# Designing a minibinder for a HigA family antitoxin

The target is a HigA family addiction module antitoxin from Hyphomicrobiales.

Target sequence: MALMISPPLHPGEYLREELLVPLDLPPERLAEALHVPAAAVHRLLDEESVVTAELALRLSAFFGTSAEFWLNLQQAFDLAVAAERLSSDLATIERFARA

Starting binder: PPRRSRAERFLAFLIRAVRRRLRRANGEPPAPSEDPDSPLSPEEEALVALYVRLLAGVFRSLERDEAALAA

Predicted starting complex, target first:
Amino acid sequence: MALMISPPLHPGEYLREELLVPLDLPPERLAEALHVPAAAVHRLLDEESVVTAELALRLSAFFGTSAEFWLNLQQAFDLAVAAERLSSDLATIERFARA
Amino acid sequence: PPRRSRAERFLAFLIRAVRRRLRRANGEPPAPSEDPDSPLSPEEEALVALYVRLLAGVFRSLERDEAALAA
């Protein structure tokens, strides 16, 4: 298990480790800048919430990364979580075939 | 020297994230992040390669964004 896929990469990890920590930017200041409640920022940094299209646009406007970057990170996270949860069930789905 | 591309900065982030995960999986305490330019161990290489495959869409979007900025 140690070398299998460990916790998927959440967009909150990127936000915390690559943006807020290096910039010494408090979460409360980010919330003010994004025009969102501080609780929304804390949930994202705690990796407990989804980056929505709205939040991706707000993050893009502030940091200059594209909204697509944030949504692609979220999509990859969602797929990784779902694939782990569904792995045994997915293995029983027969591939579509034509005669 | 020119700054790193968006894709190169994201790869550096992946290397740091992989190192954090390996320390956690081995029961090691958190450590200051290593230079992402330092050589990867075989375990690190395997996980980085896996994450690069899983995040291929992210890399493509970063490359597209970089090309659009240059235009």

All structures and outcomes here are a model's predictions, and none has been checked by experiment.

## L to V at position 50

Swapping L to V at position 50, in the binder's second helix, gives a mutant that scores level with its parent, the best design so far. L50 only grazes the target's I5, and the shorter V50 grazes L3 instead, while binder L54 settles against target M4. Such a light contact seems to leave little at stake. The parent stays.

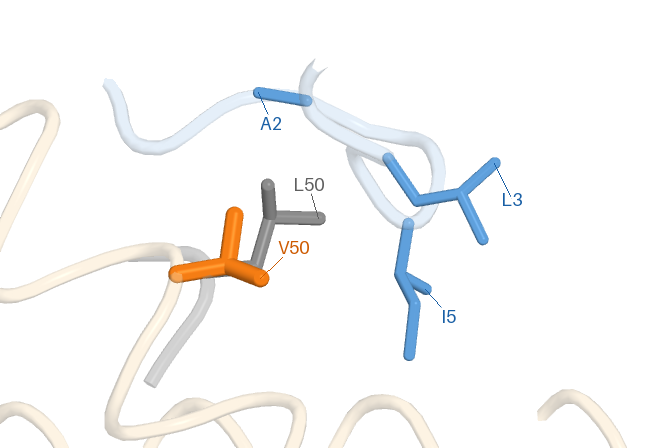
L to V at position 50, with the old side chain in gray, the new one in orange and the target's A2, L3 and I5 in blue. Throughout, dashed lines are the polar contacts of just the one model drawn; the discussion ignores those that don't recur across predictions.

## L to Y at position 62

With L to Y at position 62, the modelled interface is about as good as before. L62, on the second helix, rests against the target's F69, which the larger Y62 scarcely reaches. Binder L55 gains packing on target A76, but V58 leaves target L73 and D65 loses its hydrogen bond to target S66. The swap is not kept.

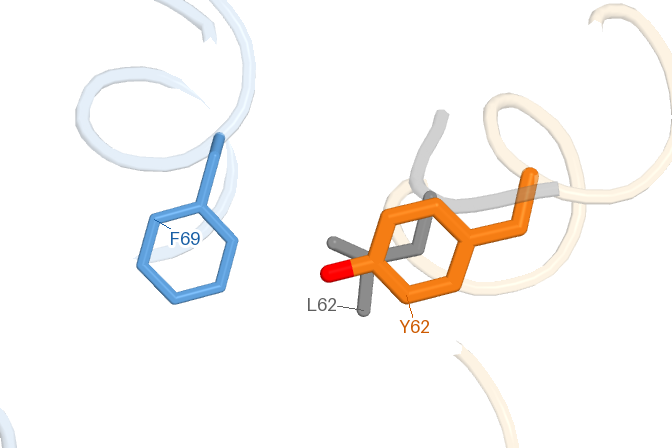
L to Y at position 62, beside target F69.

## S to T at position 61

The modelled interface improves on swapping S to T at position 61. The binder's S61 hydrogen-bonds to target N72, and T61 keeps that bond while also packing against target E68 and F69. Threonine offers the same hydroxyl plus a methyl group, which probably fills space that serine leaves open. This mutant becomes the parent.

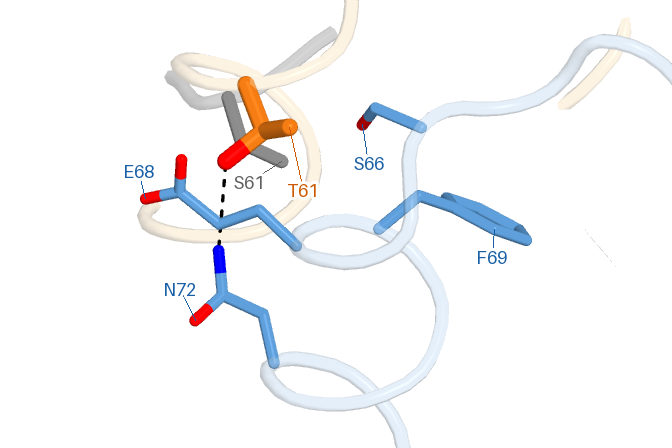
S to T at position 61, with target S66, E68, F69 and N72.

## L to M at position 54

L to M at position 54 makes no real difference to the score. This second-helix leucine brushes target I5 and A76, and methionine brushes A76 and A80, while binder L47 picks up packing on I5. Neither hydrophobic side chain takes a firm hold, and the parent keeps L54.

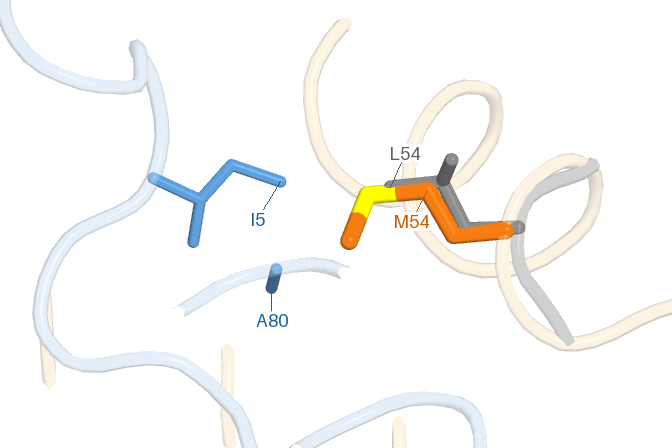
L to M at position 54, near target I5 and A80.

## G to Y at position 57

The mutant with G to Y at position 57 scores below the parent. The backbone of binder G57 hydrogen-bonds to target N72, and Y57 replaces that bond with side-chain packing. Binder L47 gains contact with target I5, but T61 comes off target F69. A bulky ring may be hard to fit where the helix runs so close to the target, and the swap is dropped.

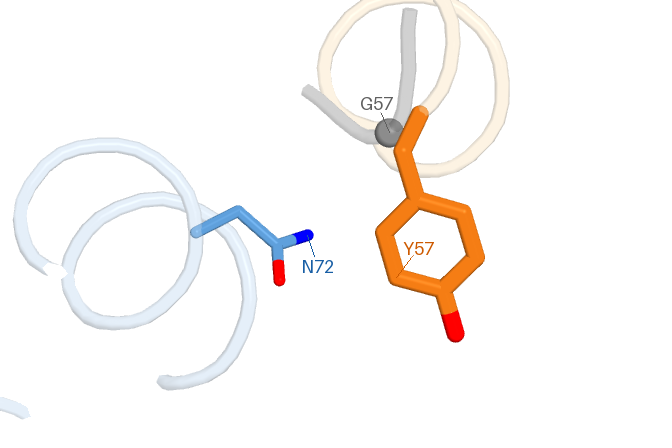
G to Y at position 57, next to target N72.

## R to L at position 6 and L to A at position 50

Combining R to L at position 6 with L to A at position 50 leaves the modelled interface on a par with the parent's. In the binder's first helix, R6 skims target G64 and T65, and L6 skims only T65. A50 gives up leucine's packing on target I5 for a faint touch on M4. Binder R21 now packs on I5, and D65 adds packing and a hydrogen bond to the backbone of target S66, which may offset that loss. Neither swap is kept.

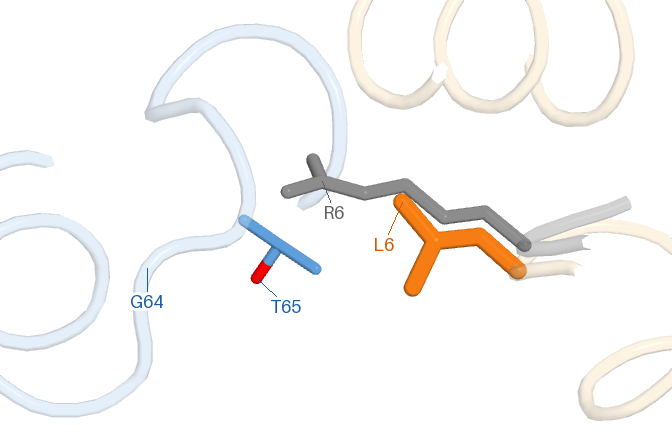
R to L at position 6, with target G64 and T65.

## L to F at position 62

L to F at position 62 scores about the same as the parent. The new ring packs on target F69 as leucine does, although the binder loses the hydrogen bonds from T61 to target N72 and from D65 to target S66. As with tyrosine, an aromatic side chain is tolerated here without any advantage, so L62 stays.

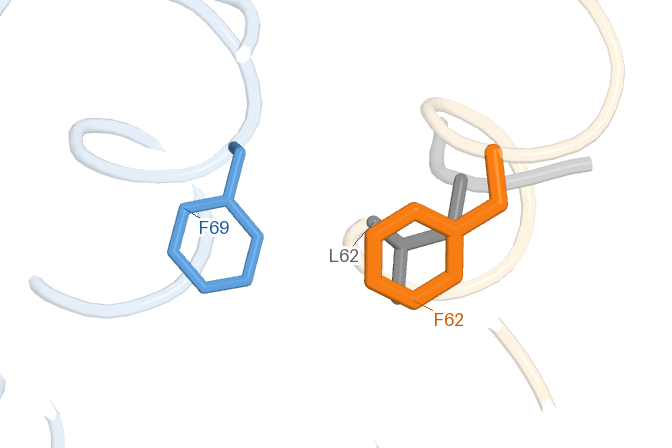
L to F at position 62, against target F69.

## R to Y at position 20 and T to Q at position 61

The modelled interface deteriorates sharply with R to Y at position 20 and T to Q at position 61. In the parent, first-helix R20 forms a salt bridge with target E13 and lies against E17, while T61 packs on target E68 and F69 and bonds to N72. The mutant cannot be placed reliably on the target, so its contacts are unknown. Losing a positive charge beside glutamates could be responsible, as could a longer side chain in the close fit at 61. Both swaps are discarded.

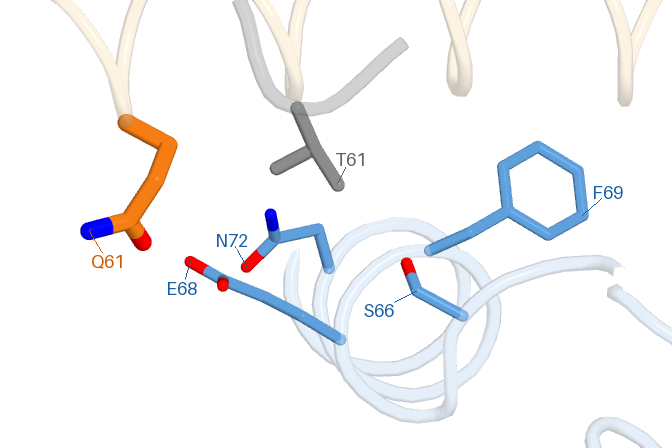
T to Q at position 61, with the mutant overlaid on the parent's pose beside target S66, E68, F69 and N72.

## A to E at position 46 and R to E at position 64

Swapping A to E at position 46 and R to E at position 64, both in the second helix, puts the mutant below the parent. A46 has no stable contact, and E46 only just reaches target L3. R64 forms a salt bridge with target E68, whereas E64 holds on to nothing. Replacing that attraction with a like charge is the likelier cause, though the swaps are not tested separately. The parent stands.

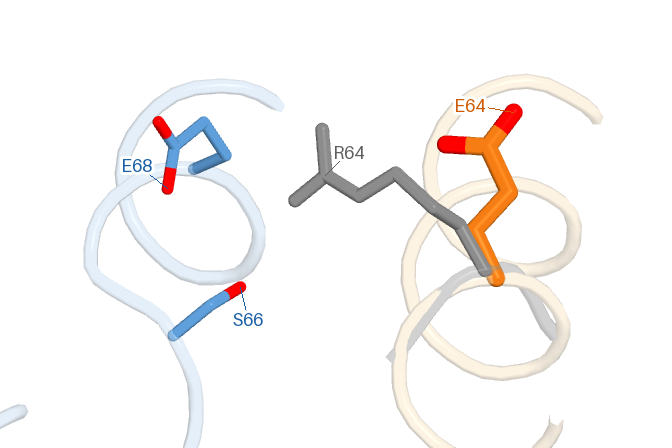
R to E at position 64, near target S66 and E68.

## R to H at position 21 and V to I at position 58

With R to H at position 21 and V to I at position 58, the modelled interface deteriorates. From the binder's first helix, R21 hydrogen-bonds to the backbone of target P7 and P8 and forms a salt bridge with E13. The shorter, mostly neutral H21 still packs on P7, and it packs on and hydrogen-bonds to E13, but the backbone bonds and salt bridge are gone.

I58 contacts target F69, N72 and L73 just as V58 does, yet binder G57 loses its bond to N72 and T61 its packing on F69. Reduced reach at 21 and extra bulk at 58 could each contribute, and neither swap is kept.

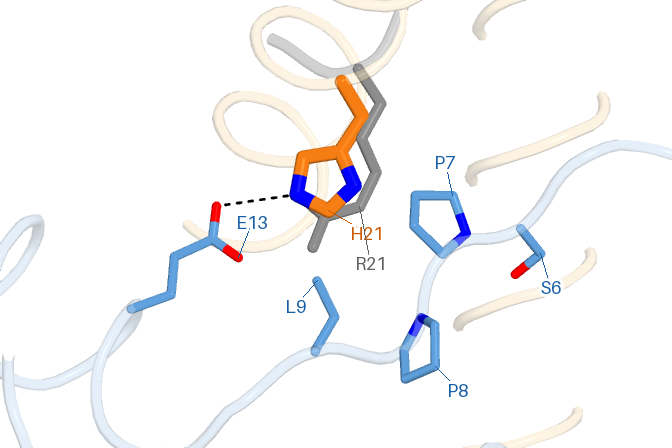
R to H at position 21, with target S6, P7, P8, L9 and E13.

## D to V at position 65

D to V at position 65 scores below the parent. Near the end of the second helix, D65 hydrogen-bonds to target S66, which valine can only brush. Binder T61 also loses its packing on target F69, and R64 its salt bridge with target E68. Both mutants at 62 lose the S66 bond without penalty, so the wider loosening may matter more than that bond alone. D65 is retained.

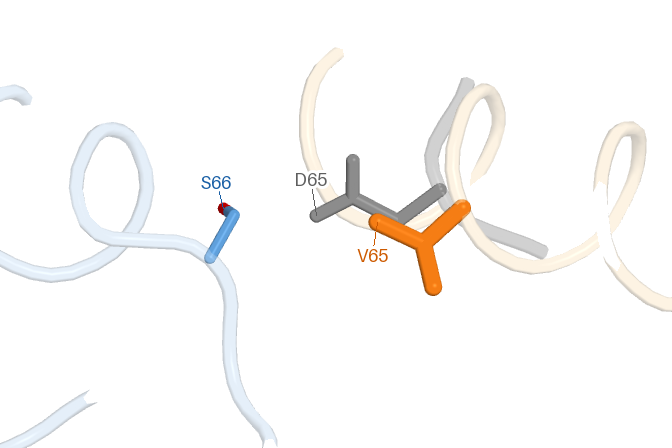
D to V at position 65, beside target S66.

## L to R at position 54 and L to N at position 55

Swapping L to R at position 54 and L to N at position 55 improves the modelled interface. Where L54 merely grazes target I5 and A76, R54 hydrogen-bonds to the backbone of S6 and packs on A80. N55 keeps leucine's light touch on target L9, L73 and A76. Nearby, binder Y51 gains a hydrogen bond to the S6 backbone and packs on S6 and P7.

The target's N-terminal loop exposes polar backbone groups, which plausibly suit a long hydrogen-bond donor better than leucine or methionine. Neither swap is tested alone, so the credit belongs to the pair. Both are carried into the new parent.

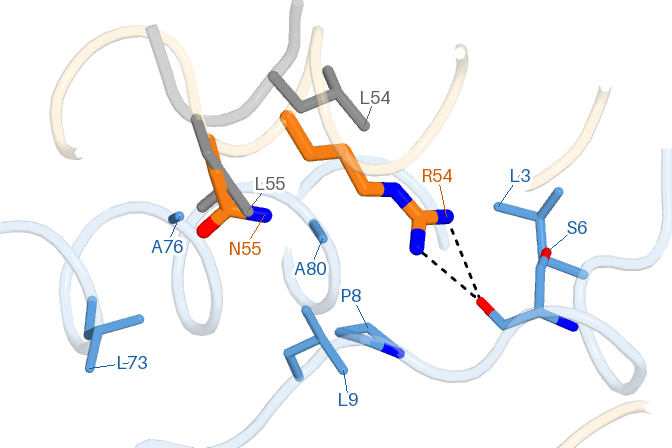
L to R at position 54 and L to N at position 55, among target L3, S6, P8, L9, L73, A76 and A80.

## F to K at position 10 and R to K at position 21

The mutant with F to K at position 10 and R to K at position 21 scores far below the parent. The binder's first-helix F10 normally sits on the hydrophobic patch of target Y14, F69 and L73, and R21 ties the P7 and P8 backbone to E13. No dependable pose emerges for the mutant. Lysine at 10 would put a charge on a greasy surface, and lysine at 21 lacks arginine's broad hydrogen-bonding head, so either could be at fault. Both are rejected.

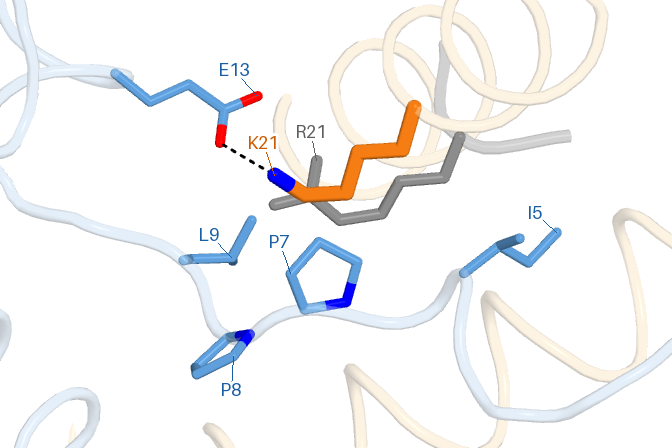
R to K at position 21, with target I5, P7, P8, L9 and E13.

## A to S at position 49 and G to A at position 57

The modelled interface holds steady with A to S at position 49 and G to A at position 57. Neither residue at 49 makes lasting contact with the target. G57 only skims target N72 in this parent, and A57 packs against it. A methyl group appears to fit where tyrosine is costly, but the pair brings no gain and is not kept.

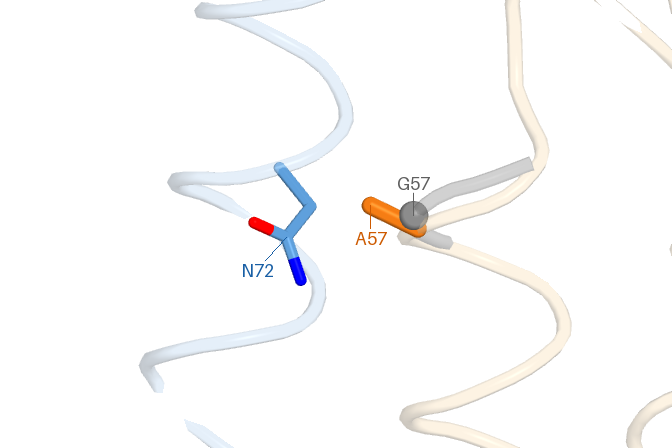
G to A at position 57, next to target N72.

## P to E at position 32 and L to S at position 50

P to E at position 32 together with L to S at position 50 makes the modelled interface deteriorate. Position 32, in the binder's loop, has no regular target contact either way. L50 grazes target S6, and S50 grazes M4, I5 and S6. Binder Y51 and N55 gain packing on target A76, and D65 bonds to the target's S66 backbone. In the first helix, however, R20 leaves target E17, and R21 loses its bond and packing with target P7. Those losses may outweigh the gains, and the parent stays.

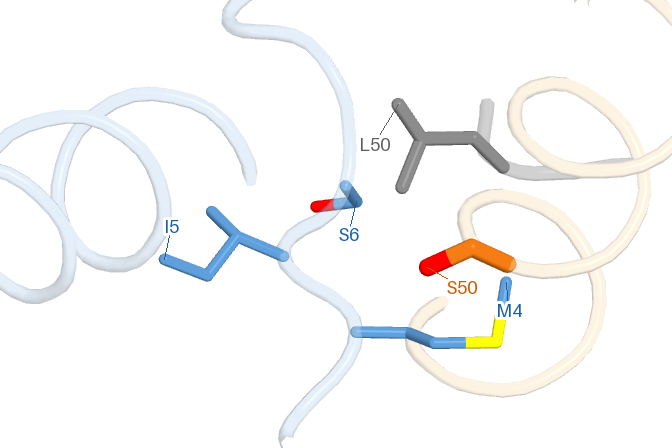
L to S at position 50, along target M4, I5 and S6.

## L to S at position 50 and G to A at position 57

Pairing L to S at position 50 with G to A at position 57 scores below the parent. S50 lightly touches target I5 and S6, A57 lightly touches N72, and the binder shifts on the target. Binder L14 replaces F13 against target L9, N55 gains target A76, and D65 bonds to the S66 backbone. R21 again loses its hold on target P7.

Both mutants carrying S50 share that loss, while A57 is tolerated alongside S49, so suspicion falls on S50. Valine and alanine are tolerated at 50 in earlier parents, suggesting that polarity matters more than size. Neither swap is kept.

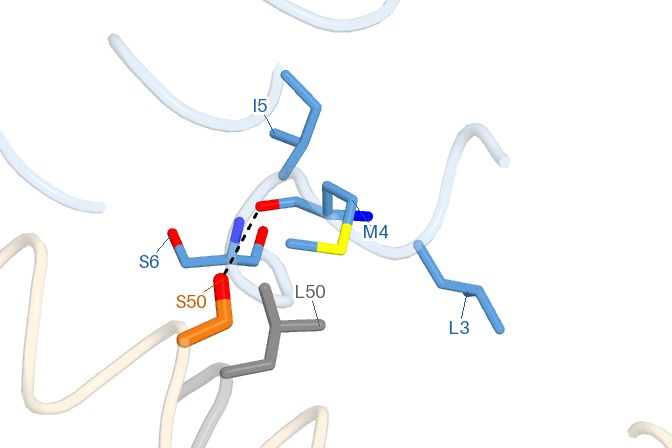
L to S at position 50, with target L3, M4, I5 and S6.

## V to A at position 58 and L to I at position 62

The modelled interface deteriorates when V to A at position 58 is combined with L to I at position 62. A58 still packs on target F69 and L73 but no longer on N72. I62 keeps leucine's contact with F69, and binder Y51 loses its packing on target P7. Alanine may underfill the site, although the branched isoleucine could also play a part. The parent is unchanged.

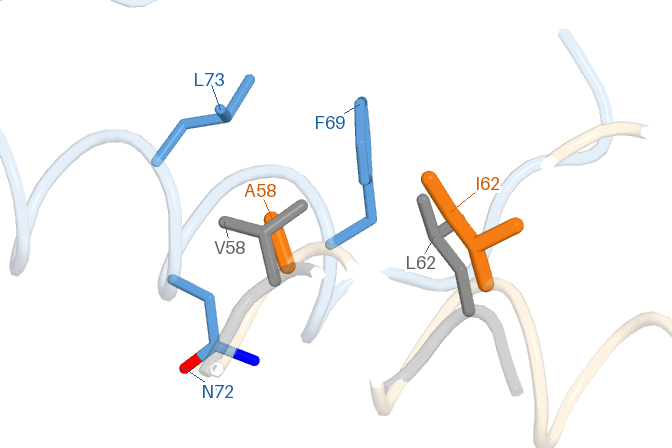
V to A at position 58 and L to I at position 62, facing target F69, N72 and L73.

## V to Q at position 58

On its own, V to Q at position 58 drops the mutant far below the parent. Valine nestles against target F69, N72 and L73, whereas glutamine only brushes N72 and A76, and the binder moves. Binder L14 and R20 gain packing on target L9 and E13, respectively, but Y51 loses its hydrogen bonds to the target's S6 and P7 backbone and its packing on S6. A longer, polar side chain seems ill suited to this largely hydrophobic site, and V58 stays.

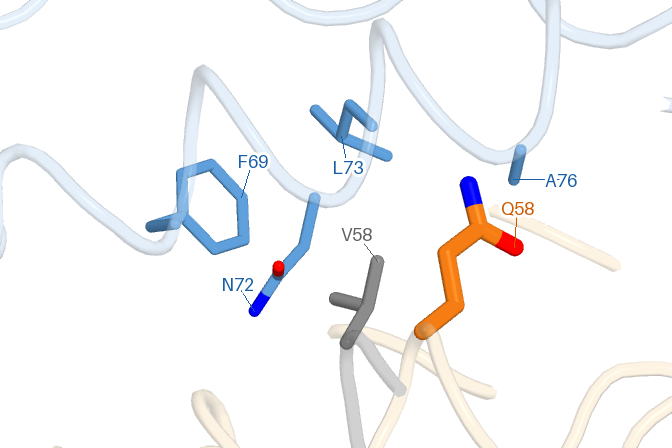
V to Q at position 58, with target F69, N72, L73 and A76.

## The final design

The best design carries S to T at position 61, L to R at position 54 and L to N at position 55. It scores far above the starting binder, and its interface is predicted with confidence.

Final sequence: PPRRSRAERFLAFLIRAVRRRLRRANGEPPAPSEDPDSPLSPEEEALVALYVRRNAGVFRTLERDEAALAA

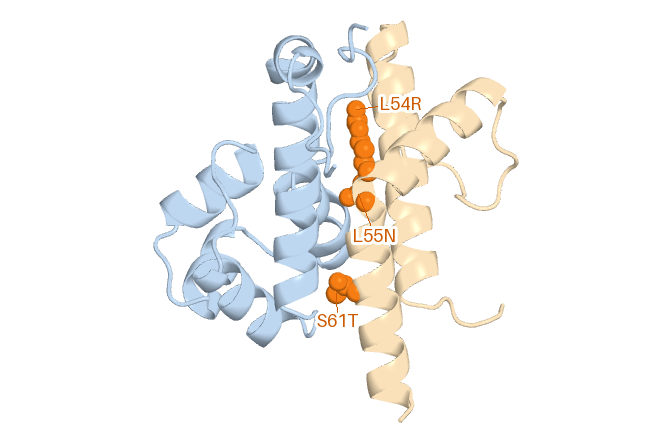
The final complex, with the target in pale blue, the binder in pale orange and the side chains that differ from the start as orange spheres.

## What this target wants from a binder

The predictions favor hydrophobic cover for the target's L9, Y14, F69 and L73, supplied by binder F10, F13, V58 and L62. Position 58 does best with compact, nonpolar valine, while 62 also accepts aromatic rings. At 61, threonine combines close packing with a hydrogen bond to target N72.

Around this core, they favor arginines facing the target's glutamates: binder R16 with E18, R20 and R21 with E13, and R64 with E68. Binder R21, Y51 and R54 hydrogen-bond to the backbone of the target's N-terminal loop, with R54 tested only alongside N55, and D65 supplies a polar partner for target S66.

The clearest things to avoid are glutamine at 58, a bulky ring at 57 and valine at 65. Paired swaps also argue, less directly, against serine at 50, a charge at 10 and giving up the arginines at 20, 21 or 64.